A proline in an exposed loop was the most distinctive residue of this site, with side chains from both antibody domains gathered around its ring. The target was a DUF2513 domain-containing protein from Paenibacillus, possibly just one domain of it, and the binder was an antibody Fv. All structures and binding outcomes described here came from computation, not measurement.

Target sequence: MQLRLNHDCVRDLLLTIEETLPLDAIALTPGLHQHENLSKYEYEEIVYCVSKLREAGFIETIGQDLISPAGRVIKVRGLTYTGHLFLDNIREPSRWKKVKEKADSAGIVALNIMAGLAESYAKKALGLE

Starting design: VH: EVQLVESGGGLVQPGGSLRLSCAASGYTSNILSTNWVRQAPGKGLEWVGWIDTRTREKTYAADFKRRFTFSLDTSKSTAYLQMNSLRAEDTAVYYCAKVVRKSGRPKLTTPVWGQGTLVTVSS VL: DIQMTQSPSSLSASVGDRVTITCSASQDVDLMLNWYQQKPGKAPKVLIYFAKHLESGVPSRFSGSGSGTDFTLTISSLQPEDFATYYCQQLFTAPVTFGQGTKVEIK

Folding the sequences together gives this model.
Amino acid sequence: MQLRLNHDCVRDLLLTIEETLPLDAIALTPGLHQHENLSKYEYEEIVYCVSKLREAGFIETIGQDLISPAGRVIKVRGLTYTGHLFLDNIREPSRWKKVKEKADSAGIVALNIMAGLAESYAKKALGLE
Amino acid sequence: EVQLVESGGGLVQPGGSLRLSCAASGYTSNILSTNWVRQAPGKGLEWVGWIDTRTREKTYAADFKRRFTFSLDTSKSTAYLQMNSLRAEDTAVYYCAKVVRKSGRPKLTTPVWGQGTLVTVSS
Amino acid sequence: DIQMTQSPSSLSASVGDRVTITCSASQDVDLMLNWYQQKPGKAPKVLIYFAKHLESGVPSRFSGSGSGTDFTLTISSLQPEDFATYYCQQLFTAPVTFGQGTKVEIK
Repeated sequence: MQLRLNHDCVRDLLLTIEETLPLDAIALTPGLHQHENLSKYEYEEIVYCVSKLREAGFIETIGQDLISPAGRVIKVRGLTYTGHLFLDNIREPSRWKKVKEKADSAGIVALNIMAGLAESYAKKALGLE
Repeated sequence: EVQLVESGGGLVQPGGSLRLSCAASGYTSNILSTNWVRQAPGKGLEWVGWIDTRTREKTYAADFKRRFTFSLDTSKSTAYLQMNSLRAEDTAVYYCAKVVRKSGRPKLTTPVWGQGTLVTVSS
Repeated sequence: DIQMTQSPSSLSASVGDRVTITCSASQDVDLMLNWYQQKPGKAPKVLIYFAKHLESGVPSRFSGSGSGTDFTLTISSLQPEDFATYYCQQLFTAPVTFGQGTKVEIK
């Protein structure tokens, strides 16, 4: 199985975590996966994207990951400040499409570079450049 | 779909060894892990351990990790359970159960079980 | 280790009865719980996976509910072929553990 970062899955995860996690609540990856907007992805893909969002500092998790024959379980606490900023910059669908197209044409998959692209487009939209 | 057939059970003396096989057929690319579960006569289900199909990492229940070993032969789509230093209390039906991807939405996983193979440890 | 406790250990029921079996986990297992039916001399059969999803070919009279620590298997109208032993199983973390079983018998 080749696991490659699916940027749409990343965005759907950020949106779902924001929408469904009350302050100080914990979401486990099996429960997140069953949400309507995430159920279309393979569970391994959800776990992979969650792990990369954690690595990039966009979400916070608690404790160690759990090992299971049905797949790894990650405990998600919520978005970080940096995660909220990234999500705000990609929330608008037309901006997200531009960010993805630019990243695809440049062969970019790294979340931190994607975040820089998203910030740049957001600043343009506000006239702040 | 995935179908499983265990084999290799039989009568063995205490202290002996036995190797069980779990042959898989069908859509074997959907198999994520192989679990071994046993059931002593008249008793409940007891998990022995599992092996990850991709990484080959193994986890054993504490009572078995010195005596039992898991392996995979991907060319034959077959999982193995090597049992050593067998004791009378190891008498049980041994099942393999493989966690497989289901089609549909949500994209979940479910175990598929074989029919089991009987191991009798007796003098 | 996560202990799975089923209740009751056995029950007697008549054809047509509504049967409820509970399974309690000693720790949160989220939705990673399966239900099995087992008849003597046969392998366990998956009824419900991920707490609430019905396996292919399983009659709709079977349903599962719950999350976290408390789970329920319900048979809405017991049929003659449903007299069996039922097990829950958590797959949340190793070691994987089963409930002790619930034997459903003819009254």

Numbering is sequential along each chain. Binder residues carry VH or VL, and all others belong to the target.

The proline, Pro69, lay in a loop running from Leu66 to Val73. In the starting model it met VH Ser33, VH Asn35, VH Trp50, VH Val99 and VL Val96, while CDR-L3 lay along the neighboring residues. CDR-L1 and CDR-L2 faced Leu28 and a helical stretch from Pro30 to Gln34, and CDR-H3 reached a more polar edge from Glu36 to Glu44. Each variant was built on the best design so far, the working design, and compared with it.

## VL Leu91→Glu

VL Leu91, in CDR-L3, rested against Ala70 and hydrogen-bonded through its backbone to Ser68. The glutamate variant had far lower predicted affinity than the starting design and was dropped. It gave no reliable bound structure, so there were no new contacts to inspect. A carboxylate beside Ala70 would probably have lost its water without finding a compensating charge.

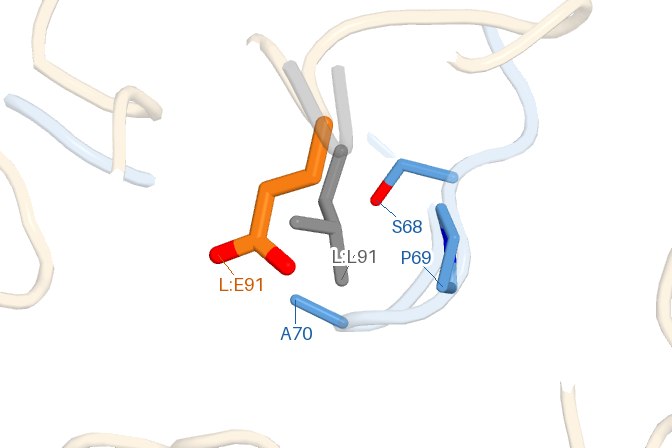
VL Leu91→Glu beside Ser68, Pro69 and Ala70, with the old side chain in gray, the new one in orange and target residues in blue. These views use one predicted model apiece and draw its polar contacts as dashes; only those that persist from model to model count as bonds in the text.

## VL Met32→Tyr

VL Met32, in CDR-L1, lay against Pro30, Ala70 and Val73. For tyrosine here, the computed verdict on binding was strongly unfavorable, and methionine stayed. The complex could not be modelled with confidence. Methionine can bend to fit between nonpolar groups, and a rigid, bulkier phenol may simply have lacked room.

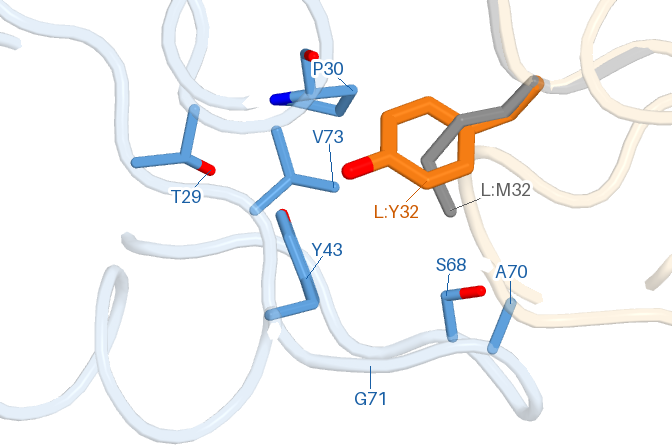
VL Met32→Tyr, laid onto the earlier design's pose, near Pro30, Tyr43, Ala70 and Val73.

## VH Trp50→Arg

The indole of VH Trp50, in CDR-H2, covered Ile67, Ser68 and Pro69. Carrying arginine instead, the binder was predicted to be severely impaired, and the edit was discarded. No trustworthy docking arrangement emerged. Aromatic faces pack well against proline, and a flexible, charged chain was presumably a poor cover for this uncharged stretch.

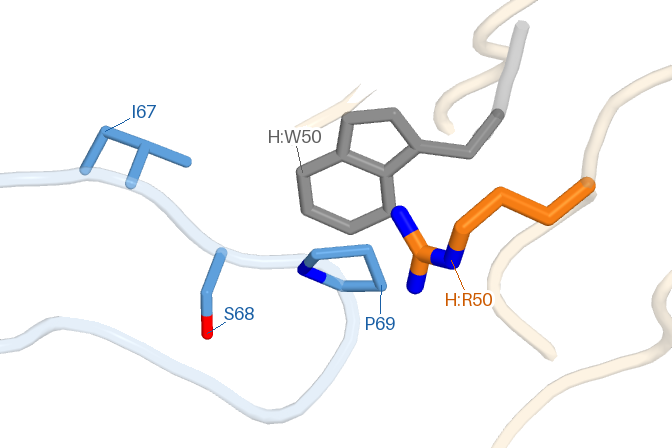
VH Trp50→Arg next to Ile67, Ser68 and Pro69.

## VL Phe92→Ile

VL Phe92, in CDR-L3, touched a hydrophobic patch formed by Leu28, Leu66 and Val73. When it became isoleucine, predicted affinity rose sharply, and this variant became the working design.

Isoleucine kept Leu66 and Val73 but no longer reached Leu28, and VL Met32 lost its contact with Ala70. Those losses do not explain the gain. Possibly the patch accommodated a smaller aliphatic side chain more comfortably than a broad ring.

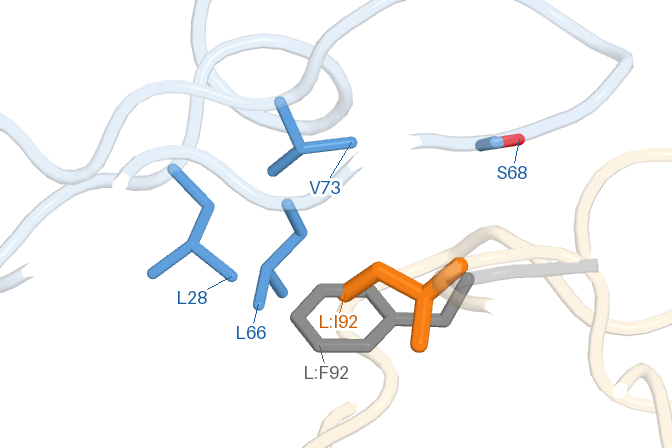
VL Phe92→Ile among Leu28, Leu66, Ser68 and Val73.

## VH Ser103→Arg

VH Ser103, in CDR-H3, had no persistent contact with the target. The arginine variant's modelled affinity was similar to that of the working design, so serine was retained. Arginine found no lasting partner either, which probably explains its indifference. Elsewhere, the backbone of VH Lys107 gained a hydrogen bond to His33 and VL Met32 regained Ala70, to no evident benefit.

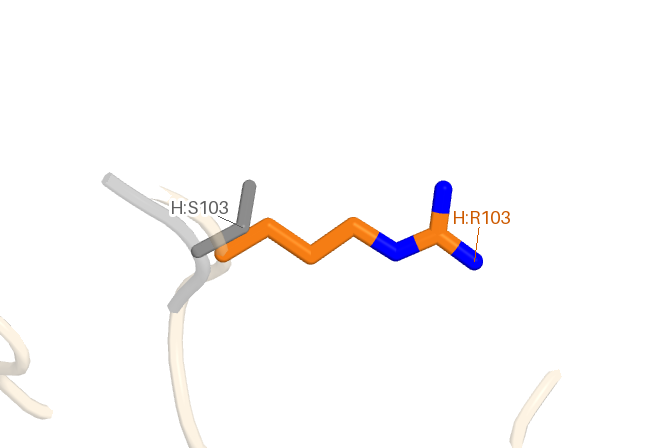
VH Ser103→Arg, with no target residue close enough to be drawn.

## VL Phe50→His

VL Phe50, in CDR-L2, only grazed Pro30 and Gln34. With histidine in its place, the predicted effect on binding was favorable, and the edit joined VL Ile92 in the working design.

Histidine merely brushed Gln34, while VL Ile92 exchanged its contact with Leu66 for one with Leu28. A smaller, more polar ring may have suited this rim position beside a glutamine, but no new hydrogen bond appeared, and the contacts leave the cause unsettled.

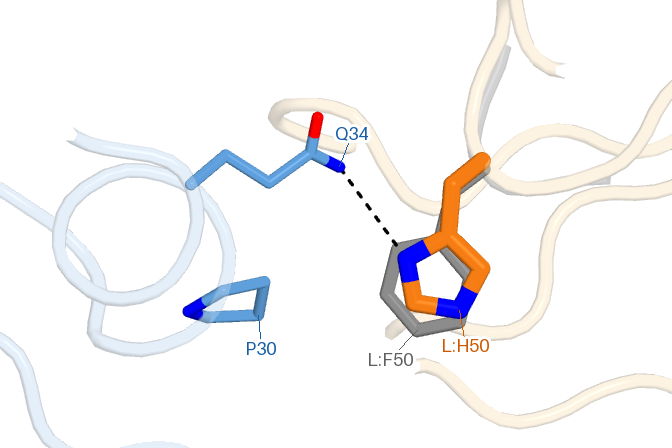
VL Phe50→His near Pro30 and Gln34.

## VL Ile92→Leu

VL Ile92 now sat against Leu28 and Val73. Carrying leucine there, the binder was essentially unchanged in predicted binding, and isoleucine stayed. Leucine touched both residues and Leu66 as well, the same set that phenylalanine had originally reached. Aliphatic character and modest size therefore seemed to matter more than the branch point or coverage of the whole patch.

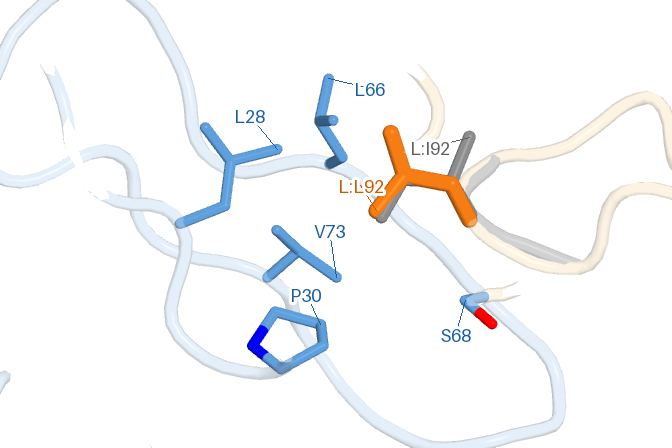
VL Ile92→Leu among Leu28, Pro30, Leu66, Ser68 and Val73.

## VH Trp50→Phe

VH Trp50 still lay across Ile67, Ser68 and Pro69. On its replacement by phenylalanine, computed affinity held steady, and the working design kept tryptophan.

The smaller ring preserved all those contacts. VH Arg101 gained a salt bridge to Glu42 and VL Ile92 reached Pro30, while VL Leu91 lost Ala70. Set beside the arginine result, this suggested that the position needed a nonpolar or aromatic face, though not specifically an indole.

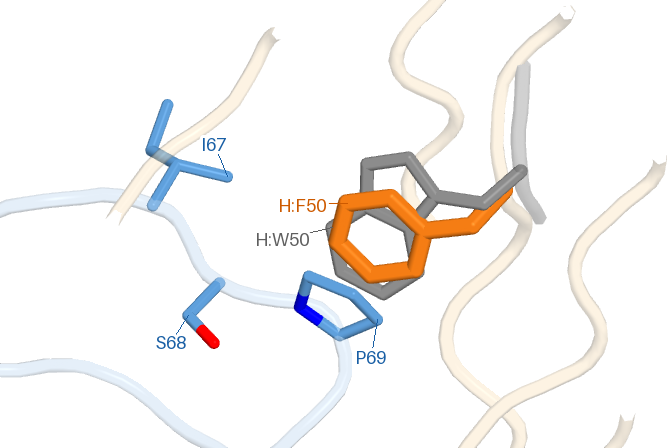
VH Trp50→Phe against Ile67, Ser68 and Pro69.

## VH Pro106→Tyr

VH Pro106, in CDR-H3, made only glancing contact with Ser39 in the working design. The tyrosine variant came out with similar predicted affinity and was not carried forward.

The new residue's backbone hydrogen-bonded to Gln34, and VL Ile92 picked up Pro30. However, VL His53 lost its hydrogen bond to Gln34, VH Lys107 lost its backbone pairing with Ser39, and VH Arg105 left Lys40. The gains and losses may have roughly cancelled.

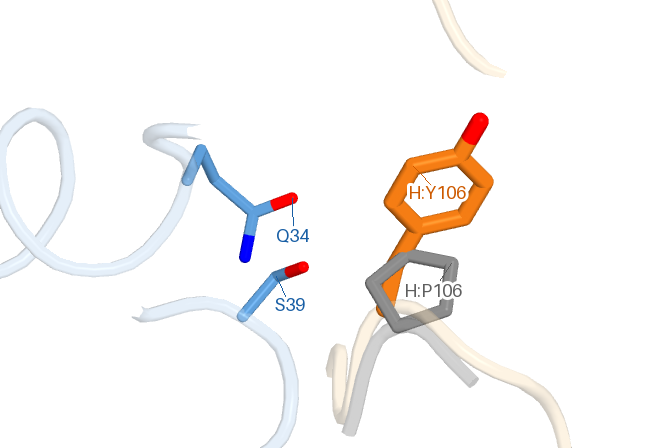
VH Pro106→Tyr near Gln34 and Ser39.

## VH Val99→Ile

VH Val99, at the base of CDR-H3, touched Pro69 and Ala70. For isoleucine, the computed binding verdict was neutral, and valine remained. The contacts were the same with either residue. Both are nonpolar and β-branched, and the extra carbon apparently neither crowded the loop nor filled a useful space.

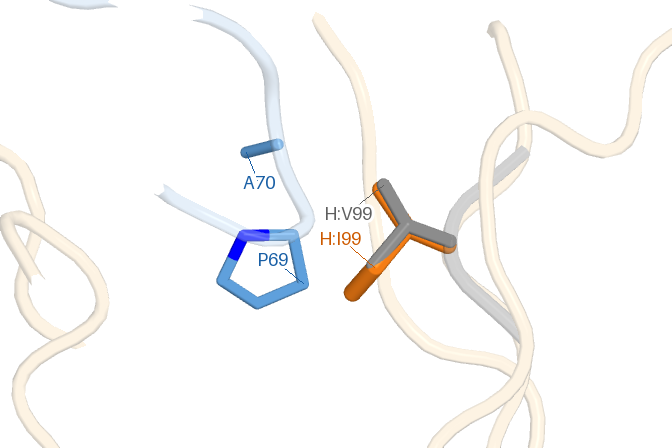
VH Val99→Ile beside Pro69 and Ala70.

## VH Ser33→Phe

VH Ser33, in CDR-H1, both touched Pro69 and hydrogen-bonded to its backbone. With phenylalanine there, the binder was impaired in predicted binding, and the edit was set aside.

The ring still contacted Pro69 but could not supply the hydrogen bond. VH Asn35 lost Pro69, VH Val99 lost Ala70, and VH Lys107 lost its backbone pairing with Ser39, although VH Pro106 gained His33 and Gln34. The likely cost was a missing hydroxyl combined with enough bulk to disturb the seating of the proline.

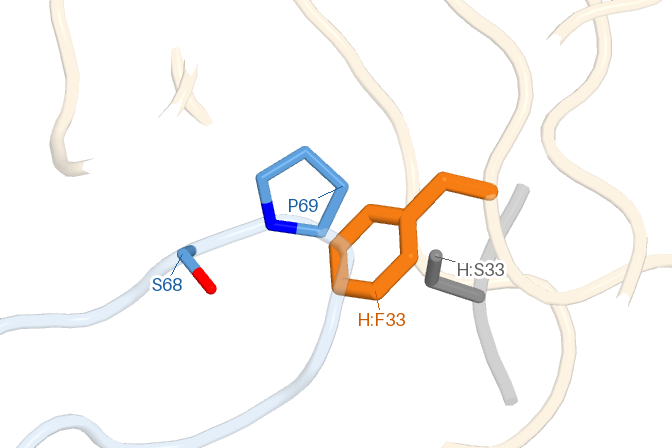
VH Ser33→Phe next to Ser68 and Pro69.

## VL Leu31→Pro

VL Leu31, in CDR-L1, leaned on Gln34. Changing it to proline left modelled affinity about level, so leucine was kept.

Proline touched Pro30 and Gly31 as well as Gln34. VH Leu32 also reached Ala70, and VH Pro106 met His33 and Gln34. Meanwhile VH Lys107 gave up Lys40, Tyr41 and its backbone pairing with Ser39. Closer packing on the helix seemed to be offset by a looser hold on the polar edge.

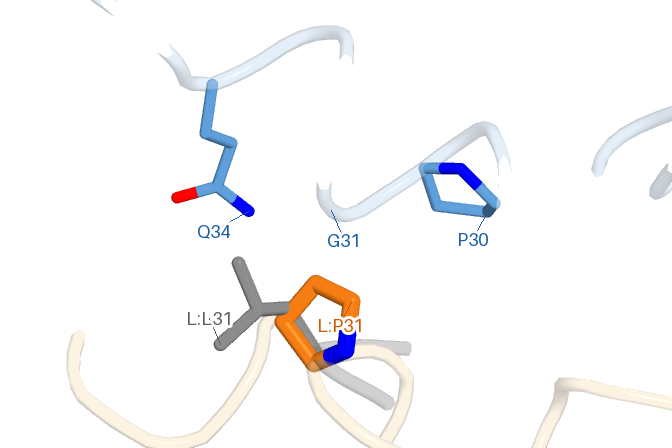
VL Leu31→Pro beside Pro30, Gly31 and Gln34.

## VL Lys52→Thr

VL Lys52, in CDR-L2, was only just within reach of Gln34. The threonine variant's predicted affinity was comparable to the working design's, and lysine stayed. Threonine made no consistent target contact, VL His53 lost its hydrogen bond to Gln34, and VL Ile92 gained Pro30. This peripheral lysine probably contributed little, and the neighboring hydrogen bond looked dispensable.

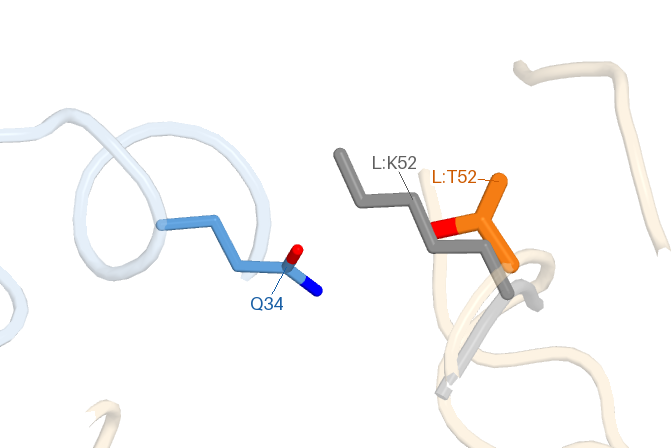
VL Lys52→Thr near Gln34.

## VH Arg105→Thr

VH Arg105, in CDR-H3, had hydrogen-bonded to Ser39 and the backbone of Glu36 in the starting model, but in the working design it only lay against Lys40. For threonine, the predicted effect on binding was neutral, and the edit was not adopted. The shorter side chain just skimmed Ser39 and Lys40, suggesting that neither arginine's reach nor its charge was doing much.

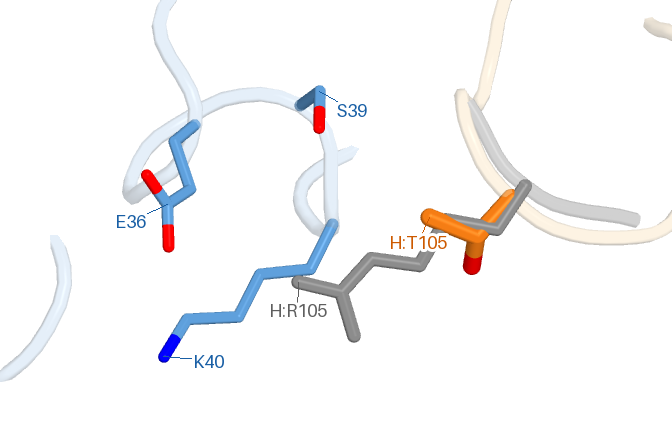
VH Arg105→Thr near Glu36, Ser39 and Lys40.

## VH Arg105→Ile

The same VH Arg105, resting on Lys40, was also replaced by isoleucine. The binder was again about unchanged in computed binding, and arginine remained. Isoleucine kept the Lys40 contact, and VL Ile92 gained Pro30. With charged, polar and hydrophobic residues faring alike, the position appeared permissive.

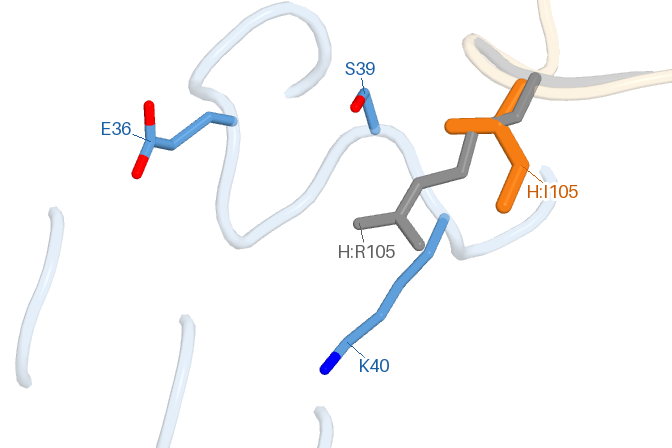
VH Arg105→Ile near Glu36, Ser39 and Lys40.

## The resulting design and its site

The best design overall carried VL Phe92→Ile + VL Phe50→His. Its interface was modelled with confidence, and it was predicted to bind far better than the starting design.

Final design: VH: EVQLVESGGGLVQPGGSLRLSCAASGYTSNILSTNWVRQAPGKGLEWVGWIDTRTREKTYAADFKRRFTFSLDTSKSTAYLQMNSLRAEDTAVYYCAKVVRKSGRPKLTTPVWGQGTLVTVSS VL: DIQMTQSPSSLSASVGDRVTITCSASQDVDLMLNWYQQKPGKAPKVLIYHAKHLESGVPSRFSGSGSGTDFTLTISSLQPEDFATYYCQQLITAPVTFGQGTKVEIK

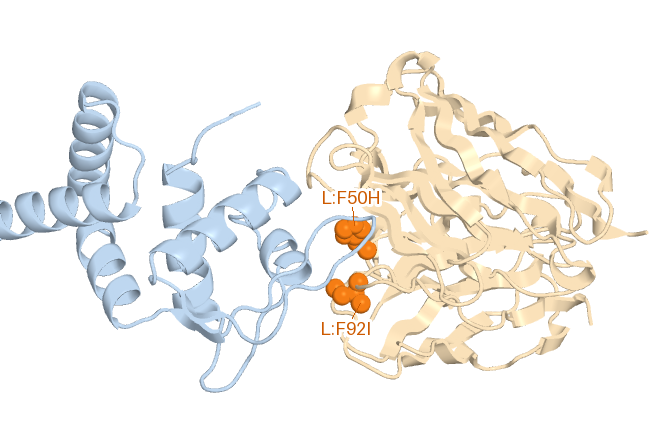
The whole final complex, with the target in pale blue, the binder in pale orange and the side chains that differ from the start as orange spheres.

The predictions favored a close, largely nonpolar fit around the Pro69 loop. That meant an aromatic face at VH 50, a small hydrogen-bond donor at VH 33, valine or isoleucine at VH 99, leucine at VL 91 and flexible methionine at VL 32. The patch of Leu28, Leu66 and Val73 preferred isoleucine or leucine to phenylalanine at VL 92, and the rim beside Gln34 preferred histidine to phenylalanine at VL 50.

The final model also held backbone hydrogen bonds from VL Leu91 to Ser68 and from VL Ala94 to Ile67. Salt bridges joined VH Arg101 to Glu44 and VH Lys107 to Glu42, though their value was never tested directly. The edits tried at VH 103, 105 and 106 and at VL 31 and 52 were tolerated but brought no predicted gain, even when they added contacts. What the predictions disfavored was charge against the proline loop, as with glutamate at VL 91 or arginine at VH 50, and bulky rings at VL 32 or VH 33.